Interviewer: The target is a SUEL-type lectin domain-containing protein from Sparus aurata, and the binder is a 69-residue minibinder.

Target sequence: SSRNLNFSLQIPGGTTKLHLPLHPSKSVTVPCVTPQILHTVACEHSLAFLQCGKITRSLLVIFVLGADYGRRDSSTCSINRPANHLQNTLCSRPTTKVAESCNGKSSCSVKASNSVFGDPCSDSYKYLVPSTECE

Starting binder: ETLKELIEKAKENNGDISDFGELYDAAEEEGMDEETLDAYAQFFQQPYSDSEQKKAFKQFLDVLEEFLQ

In silico complex, binder last:
């Protein structure tokens, strides 16, 4: 079940109120940092939002080294999921779709979904793991 | 210019959140507050339902249009 958060955003012309659910599944979003290969995680149904940070003095772009859509352990994206959705840890779909969508951009969005990547394993709750650099 | 065009295209895509990244970049270039943009980014990075995502994205587009006025 979801809980909602009401908050106000400040915009030109005033403050806008938002009504957002307070039920985030724990997804880890980490900005791309140099010189590291950064592994972000987007749980199924969430947006993978890839960003090379605004580094003054240089404009960096995304370079995707690889991406996998599936499940390789039982603890990632596991909150409030039945155990049988977490059991198949040999679920892997390597994909070039993230690179095709994001390479050369300073930021990029890809939805972690079966509609984008296909379903490598039924009855599993999946996640997308892009490996990216900023260059 | 490009933000206005991207908003219109996003409306034609029936609220597909995959358009968010282009809108984020264009809005930031136009001088929109990063705190506001990041609040929406955080929302979309959570696995809310499709209906919740569509509602928030429509609201985001309305906020962007108001910013351009």
């Amino acid at each position: 079940s979801s809980r909602n958060l009401n908050f106000s955003l400040q915009i030109p012309g005033g403050t806008t109120k938002l009504h957002l659910p307070l039920h985030p599944s724990k997804s880890v979003t980490v900005p791309c940092v140099t010189p590291q290969i950064l592994h972000t995680v987007a749980c199924e149904h969430s947006l993978a939002f890839l960003q090379c940070g605004k580094i003054t003095r240089s404009l960096l772009v995304i370079f995707v080294l690889g991406a996998d859509y599936g499940r390789r352990d039982s603890s990632t994206c596991s909150i409030n999921r039945p155990a049988n959705h977490l059991q198949n840890t040999l679920c892997s779909r390597p994909t070039t779709k993230v690179a095709e969508s994001c390479n050369g951009k300073s930021s990029c969005s890809v939805k972690a979904s079966n509609s984008v990547f296909g379903d490598p394993c039924s009855d599993s709750y999946k996640y997308l793991v892009p490996s990216t650099e900023c260059e | 210019e490009t933000l206005k065009e991207l908003i219109e295209k996003a409306k034609e895509n029936n609220g597909d959140i995959s358009d968010f990244g282009e809108l984020y970049d264009a809005a930031e270039e136009e001088g929109m507050d990063e705190e506001t943009l990041d609040a929406y980014a955080q929302f979309f990075q959570q696995p809310y339902s499709d209906s919740e995502q569509k509602k928030a994205f429509k609201q985001f587009l309305d906020v962007l249009e108001e910013f351009l006025q």

Where do they meet?

Designer: Mainly on target strands carrying Leu47, Phe49, Ser107, Ser109 and Lys111, flanked by loop residues such as Phe7 and Lys105. All structures and outcomes here are computed, not measured, and may be mistaken.

Interviewer: The first trial is Ala41Leu+Phe43His+Pro47Val+Glu52Lys. Binder Ala41 rests on target Phe49, Phe43 on Leu20 and Pro21, and Pro47 grazes His45. Is it an improvement over the start?

Designer: No, it's a predicted step backward. No reliable pose emerges, and no single substitution can be blamed.

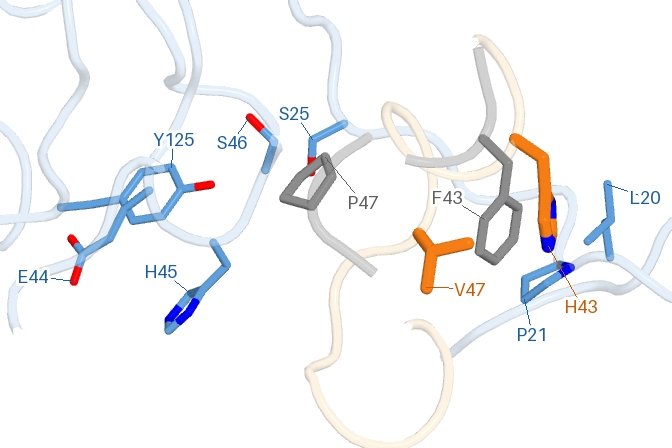
Pro47Val and Phe43His overlaid on the earlier pose near target Leu20 and His45, with old side chains gray, new ones orange and target residues blue. The close-ups each come from a single predicted structure, whose polar contacts are dashed; the text goes by what most predictions agree on, which may be fewer bonds.

Interviewer: In Ser18Tyr+Pro47Phe+Glu52Val, the original Ser18 brushes target Leu47 and Ser109, while Glu52 has no steady partner. Is this a worse binder?

Designer: Yes, it's predicted to bind worse, with uncertain placement. Both trials remove Pro47, so its loop-stiffening ring may matter, though neither isolates it.

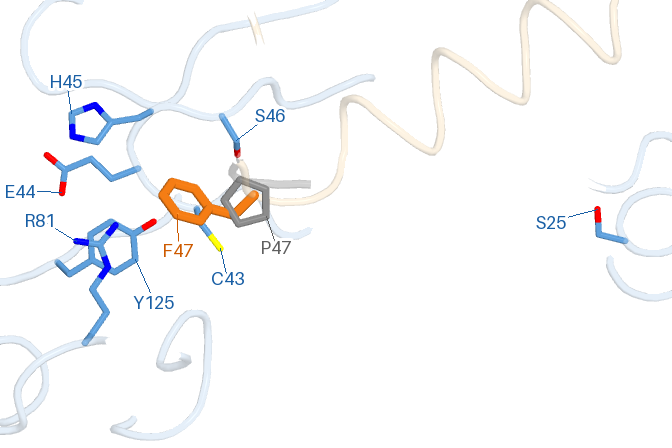
Pro47Phe near target Glu44, His45 and Tyr125.

Interviewer: Binder Phe44 lies against target Leu47, and their backbones hydrogen-bond. What's the predicted effect of Phe44Met?

Designer: Negative. The binder finds no convincing pose. Flexible methionine may be a poor replacement for a flat aromatic ring.

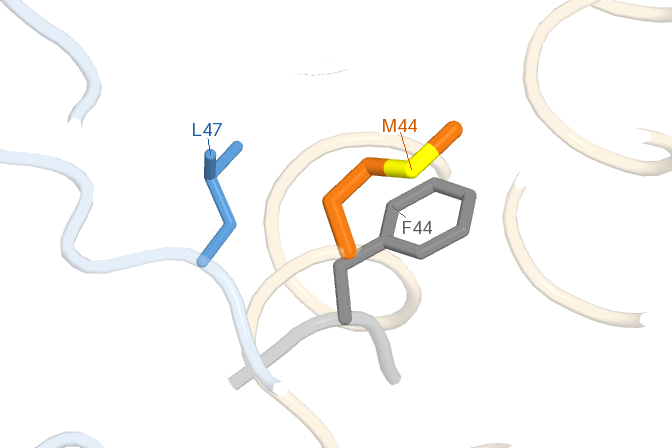
Phe44Met beside target Leu47.

Interviewer: Should Phe44Ala, at that same contact, count as a gain of binding?

Designer: No, it's predicted to lose binding, again without a dependable pose. Both replacements retain the backbone groups, suggesting the ring itself matters.

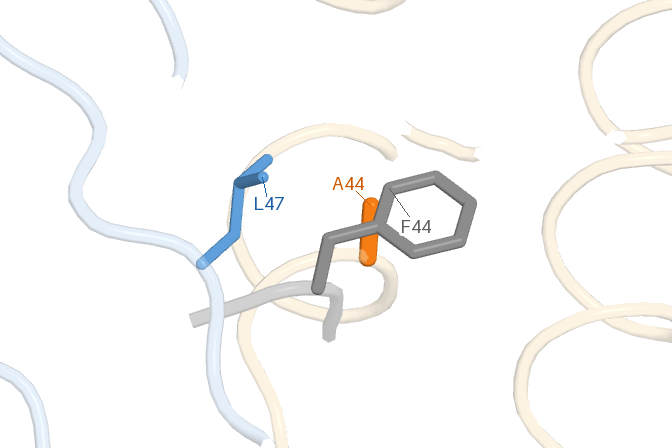
Phe44Ala overlaid on the earlier pose beside target Leu47.

Interviewer: Glu52Asp shortens a side chain with no stable contact. How does it bind compared with the start?

Designer: About the same, as modelled. The pose shifts, but Asp52 keeps the charge and likewise lacks a partner.

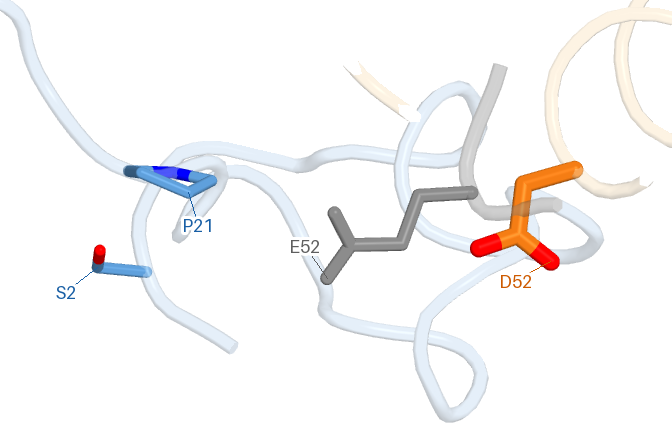
Glu52Asp with target Ser2 and Pro21.

Interviewer: Take Tyr40Phe+Tyr48Gly+Gln53Asp. Tyr40 touches target Leu9 and Leu18, Tyr48 touches Pro21, and Gln53 hydrogen-bonds to His45's backbone. An improvement?

Designer: Yes, a predicted improvement, and it becomes the running best. In a shifted pose, Phe40 meets target Phe7 and Leu20, Gly48 pairs backbones with His45, and Asp53 forms salt bridges with Arg3 and Lys111. Charge pairing plausibly helps, but the credit belongs to the set.

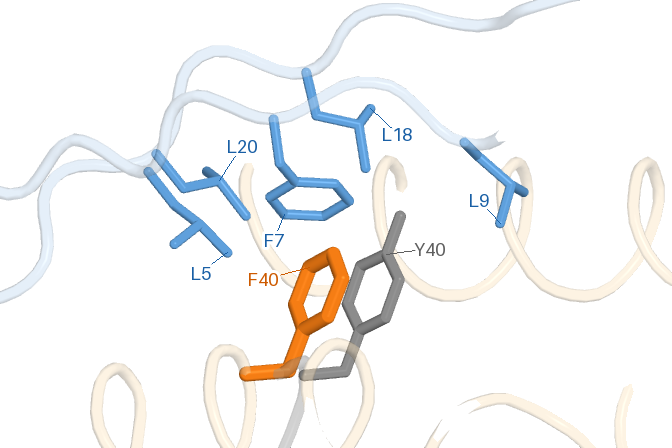
Tyr40Phe among target Phe7, Leu9, Leu18 and Leu20.

Interviewer: Binder Ser18 now skims target Leu47, Ser109 and Lys111. Is binding worse after Ser18Asn?

Designer: No, it's predicted to bind better, and it carries forward. Asn18's backbone hydrogen-bonds to target Ser109, and its side chain to Lys111's backbone. The longer amide probably reaches where serine cannot.

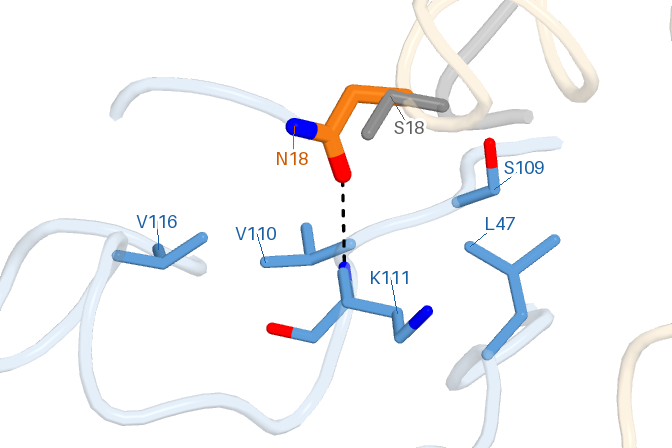
Ser18Asn beside target Ser109 and Lys111.

Interviewer: Binder Asp25 hydrogen-bonds to target Ser106 and Ser107. What's the computed effect of Asp25Ala?

Designer: Positive, so it stays. Ala25 only grazes those serines, but binder Gly21 gains a backbone hydrogen bond to Ser107. A smaller, uncharged side chain may let the helix settle against the strand.

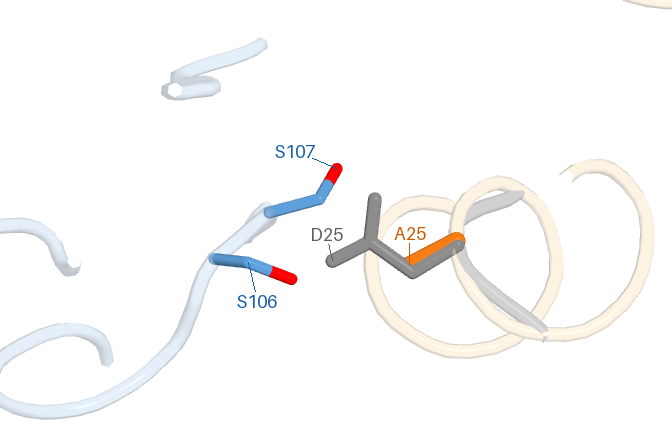
Asp25Ala near target Ser106 and Ser107, with the old binder overlaid on the new pose.

Interviewer: Next is Glu22Asp+Ala41Val+Gln42Ser+Phe43Tyr. Glu22 pairs with target Lys105, Ala41 meets Phe49, Gln42 brushes Leu22 and His23, and Phe43 contacts Arg3 and Leu20. Is this a gain-of-binding variant?

Designer: Yes, it gains predicted binding and is the new running best. Asp22 keeps the salt bridge, Val41 stays on Phe49, Ser42 skims Leu22, and Tyr43 lies along target Arg3, Asn4 and Leu5. Valine may fill space better, though its contribution isn't isolated.

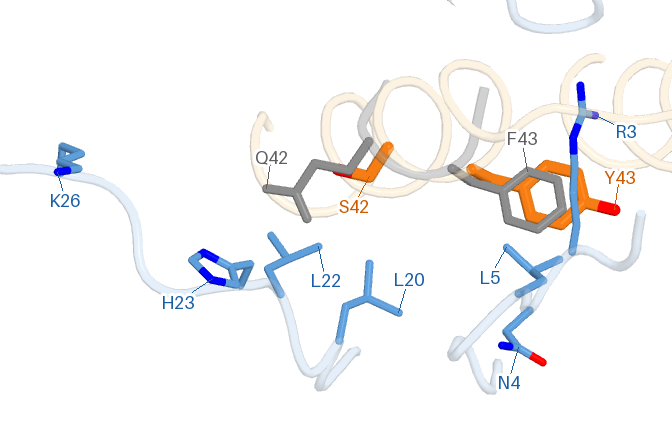
Phe43Tyr and Gln42Ser near target Arg3, Leu5 and Leu22.

Interviewer: Binder Asp53 bridges to target Arg3 and Lys111. Describe how Asp53Tyr binds compared with the running best.

Designer: Far more weakly, by prediction. The pose moves, with Tyr53 leaning on Lys111 and hydrogen-bonding to target His45's backbone. Salt bridges gained by binder Asp38 and Asp50 apparently cannot replace those lost here.

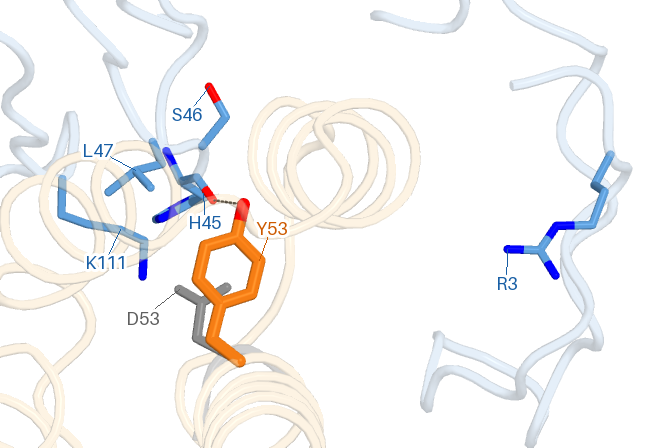
Asp53Tyr near target Arg3, His45 and Lys111.

Interviewer: Consider Gly15Tyr+Ile17Val+Asp19Met+Glu28Lys. Ile17 touches target Leu47 and Lys111, Asp19 grazes Ser109, Glu28 grazes Gln51 and Lys54, and Gly15 has no partner. Does it improve on the running best?

Designer: Yes, a modelled improvement, and all four stay. Val17 keeps Leu47, the others touch little or nothing, and binder Phe40 regains contact with target Phe7. The contacts don't clearly explain the gain.

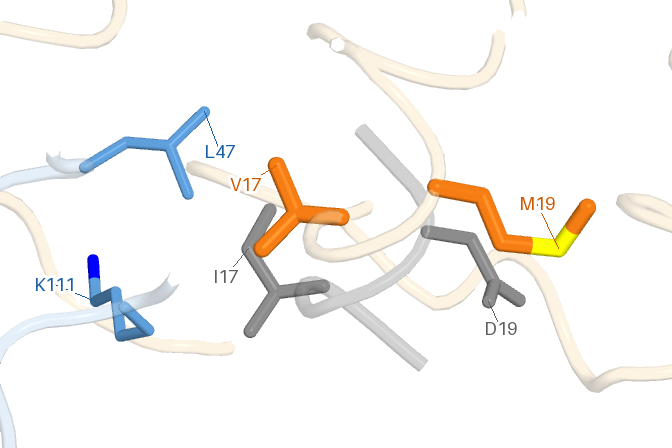
Ile17Val and Asp19Met with target Leu47 and Lys111.

Interviewer: In Lys28Ala+Glu34Val+Gln59Glu+Phe67Arg, Lys28 brushes target Gln51 and Lys54, Gln59 brushes Ser8 and Leu9, and the others lack steady contacts. Is binding worse afterward?

Designer: No, it's expected to bind about the same, and isn't kept. The pose shifts, and none of the new residues holds a contact, suggesting these positions are peripheral.

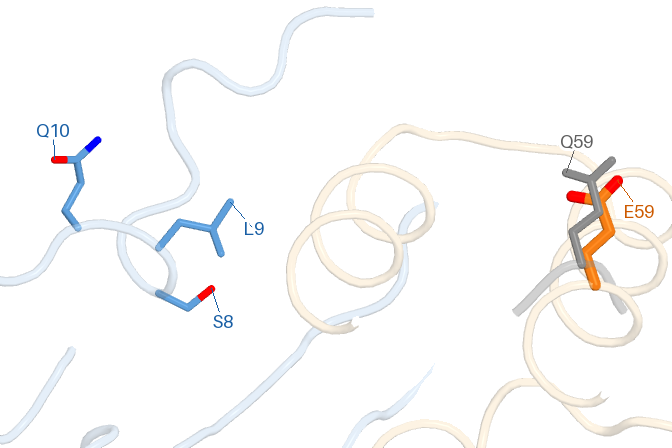
Gln59Glu near target Ser8, Leu9 and Gln10.

Interviewer: Now Val17Leu+Gly21His+Phe40Val. Val17 sits on target Leu47, Phe40 on Phe7, and Gly21's backbone bonds to Ser107 and Ser109. The predicted effect, briefly?

Designer: Strongly negative, with no trustworthy pose. Histidine may crowd the strand where glycine fits, though the other substitutions could contribute.

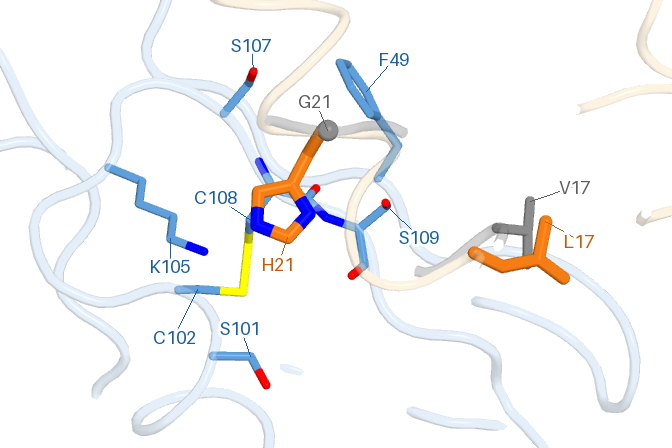
Gly21His and Val17Leu overlaid on the earlier pose near target Phe49, Ser107 and Ser109.

Interviewer: Take Asp22Val+Val41Leu+Gly48Ile+Glu52Phe. Asp22 pairs with target Lys105, Val41 touches Phe49, Gly48's backbone bonds to His45 and Lys111, and Glu52 is free. Does it count as a gain?

Designer: No, predicted binding falls sharply. In a shifted pose, Leu41 and Ile48 keep those contacts and Phe52 reaches target Gln10 and Ile11. Val22 touches Lys105 but loses the salt bridge, one possible cause.

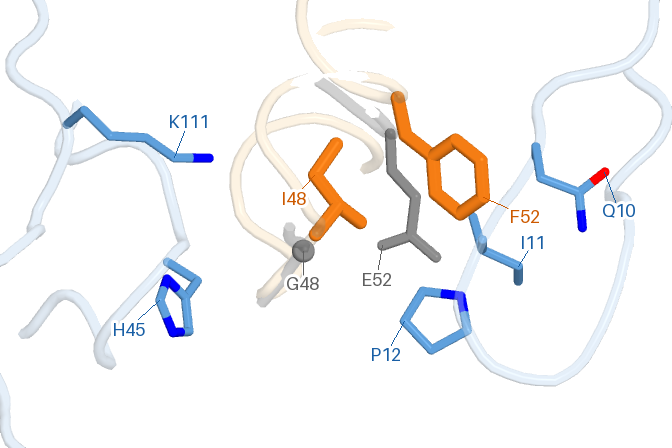
Gly48Ile and Glu52Phe with target Gln10, Ile11, His45 and Lys111.

Interviewer: In Gly21Glu+Ala25Arg+Glu35His+Phe44Gln, the backbones of Gly21 and Ala25 bond to target Ser107, Phe44 covers Leu47, and Glu35 has no partner. How does binding compare?

Designer: It's predicted to be far weaker, and the placement is unresolved. Losing the Phe44 ring fits the earlier losses, and large charged residues facing the strand may add crowding.

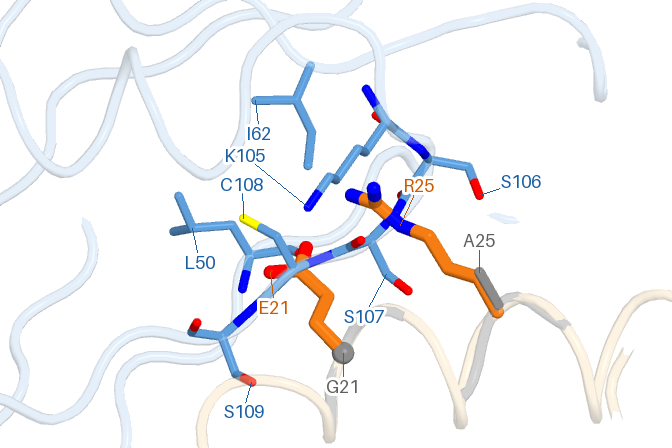
Gly21Glu and Ala25Arg overlaid on the earlier pose near target Ser106, Ser107 and Ser109.

Interviewer: Binder Gly48 bonds to target His45 and Lys111. Is Gly48Arg an improvement?

Designer: No, it's on par in the predictions, so glycine stays. Both bonds survive a shift that costs some packing elsewhere, presumably because they use the binder's backbone.

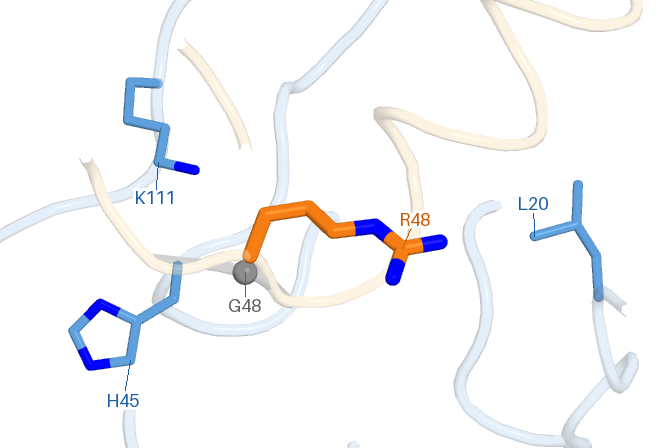
Gly48Arg near target Leu20, His45 and Lys111.

Interviewer: With Tyr24Arg+Glu66Asp+Phe67Tyr, only Tyr24 starts with a steady contact, on target Phe49. Is this a worse binder?

Designer: Yes, far worse as modelled. Arg24 still touches Phe49 and hydrogen-bonds to target Gln51, while the others graze Pro12. Losing aromatic packing is a plausible but unisolated cause.

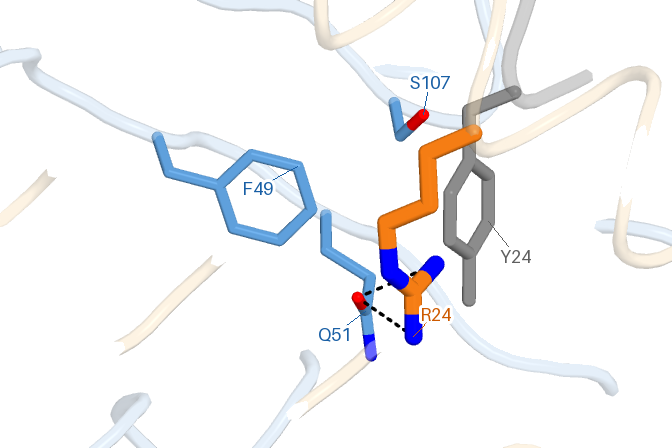
Tyr24Arg beside target Phe49 and Gln51.

Interviewer: Binder Leu68 has no lasting target contact. What's the expected effect of Leu68Gln?

Designer: Neutral, so it isn't kept. The pose shifts, but Gln68 also lacks a partner, probably why little changes.

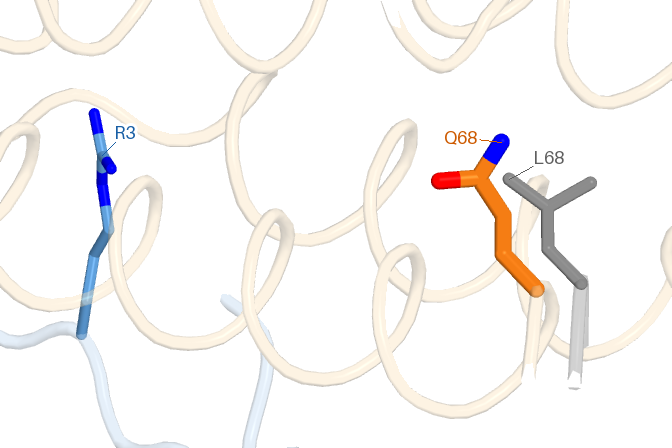
Leu68Gln with target Arg3.

Interviewer: Which design is best overall?

Designer: The one combining Tyr40Phe+Tyr48Gly+Gln53Asp, Ser18Asn, Asp25Ala, Glu22Asp+Ala41Val+Gln42Ser+Phe43Tyr and Gly15Tyr+Ile17Val+Asp19Met+Glu28Lys. It's predicted to bind far better than the start, with a confidently modelled interface.

Final sequence: ETLKELIEKAKENNYDVNMFGDLYAAAKEEGMDEETLDAFVSYFQQPGSDSEDKKAFKQFLDVLEEFLQ

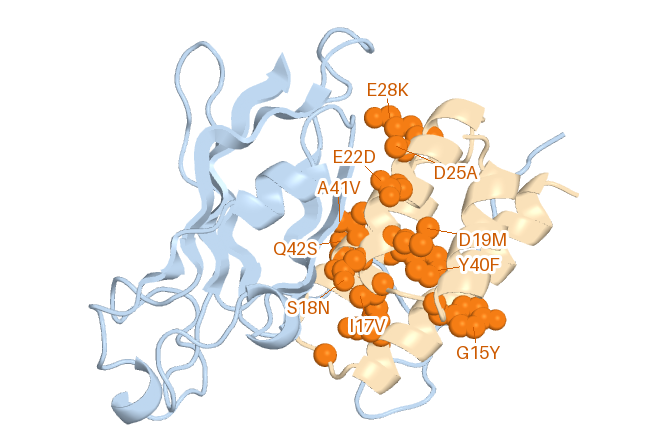
The final complex, with the target pale blue, the binder pale orange and side chains that differ from the start as orange spheres.

Interviewer: So what does this target want from a binder?

Designer: The predictions favor hydrophobic cover for target Leu47 and Phe49, from binder Val17, Phe20, Tyr24, Val41 and Phe44, with Phe40 on target Phe7. Along the target strand from Ser107 to Lys111, they favor small residues at binder positions 21 and 25 and a hydrogen-bonding amide at 18. Acidic Asp53 and Asp22 complement target Lys111 and Lys105, while binder position 48 bonds through its backbone and accepts glycine or arginine.

Single substitutions give the clearest support to Phe44, Asn18, Ala25 and Asp53. The predictions argue against removing the ring at 44 or the acid at 53 and, less certainly, against bulk at 21 or replacing Asp22, Tyr24 or Pro47. New contacts elsewhere need not make up for such losses.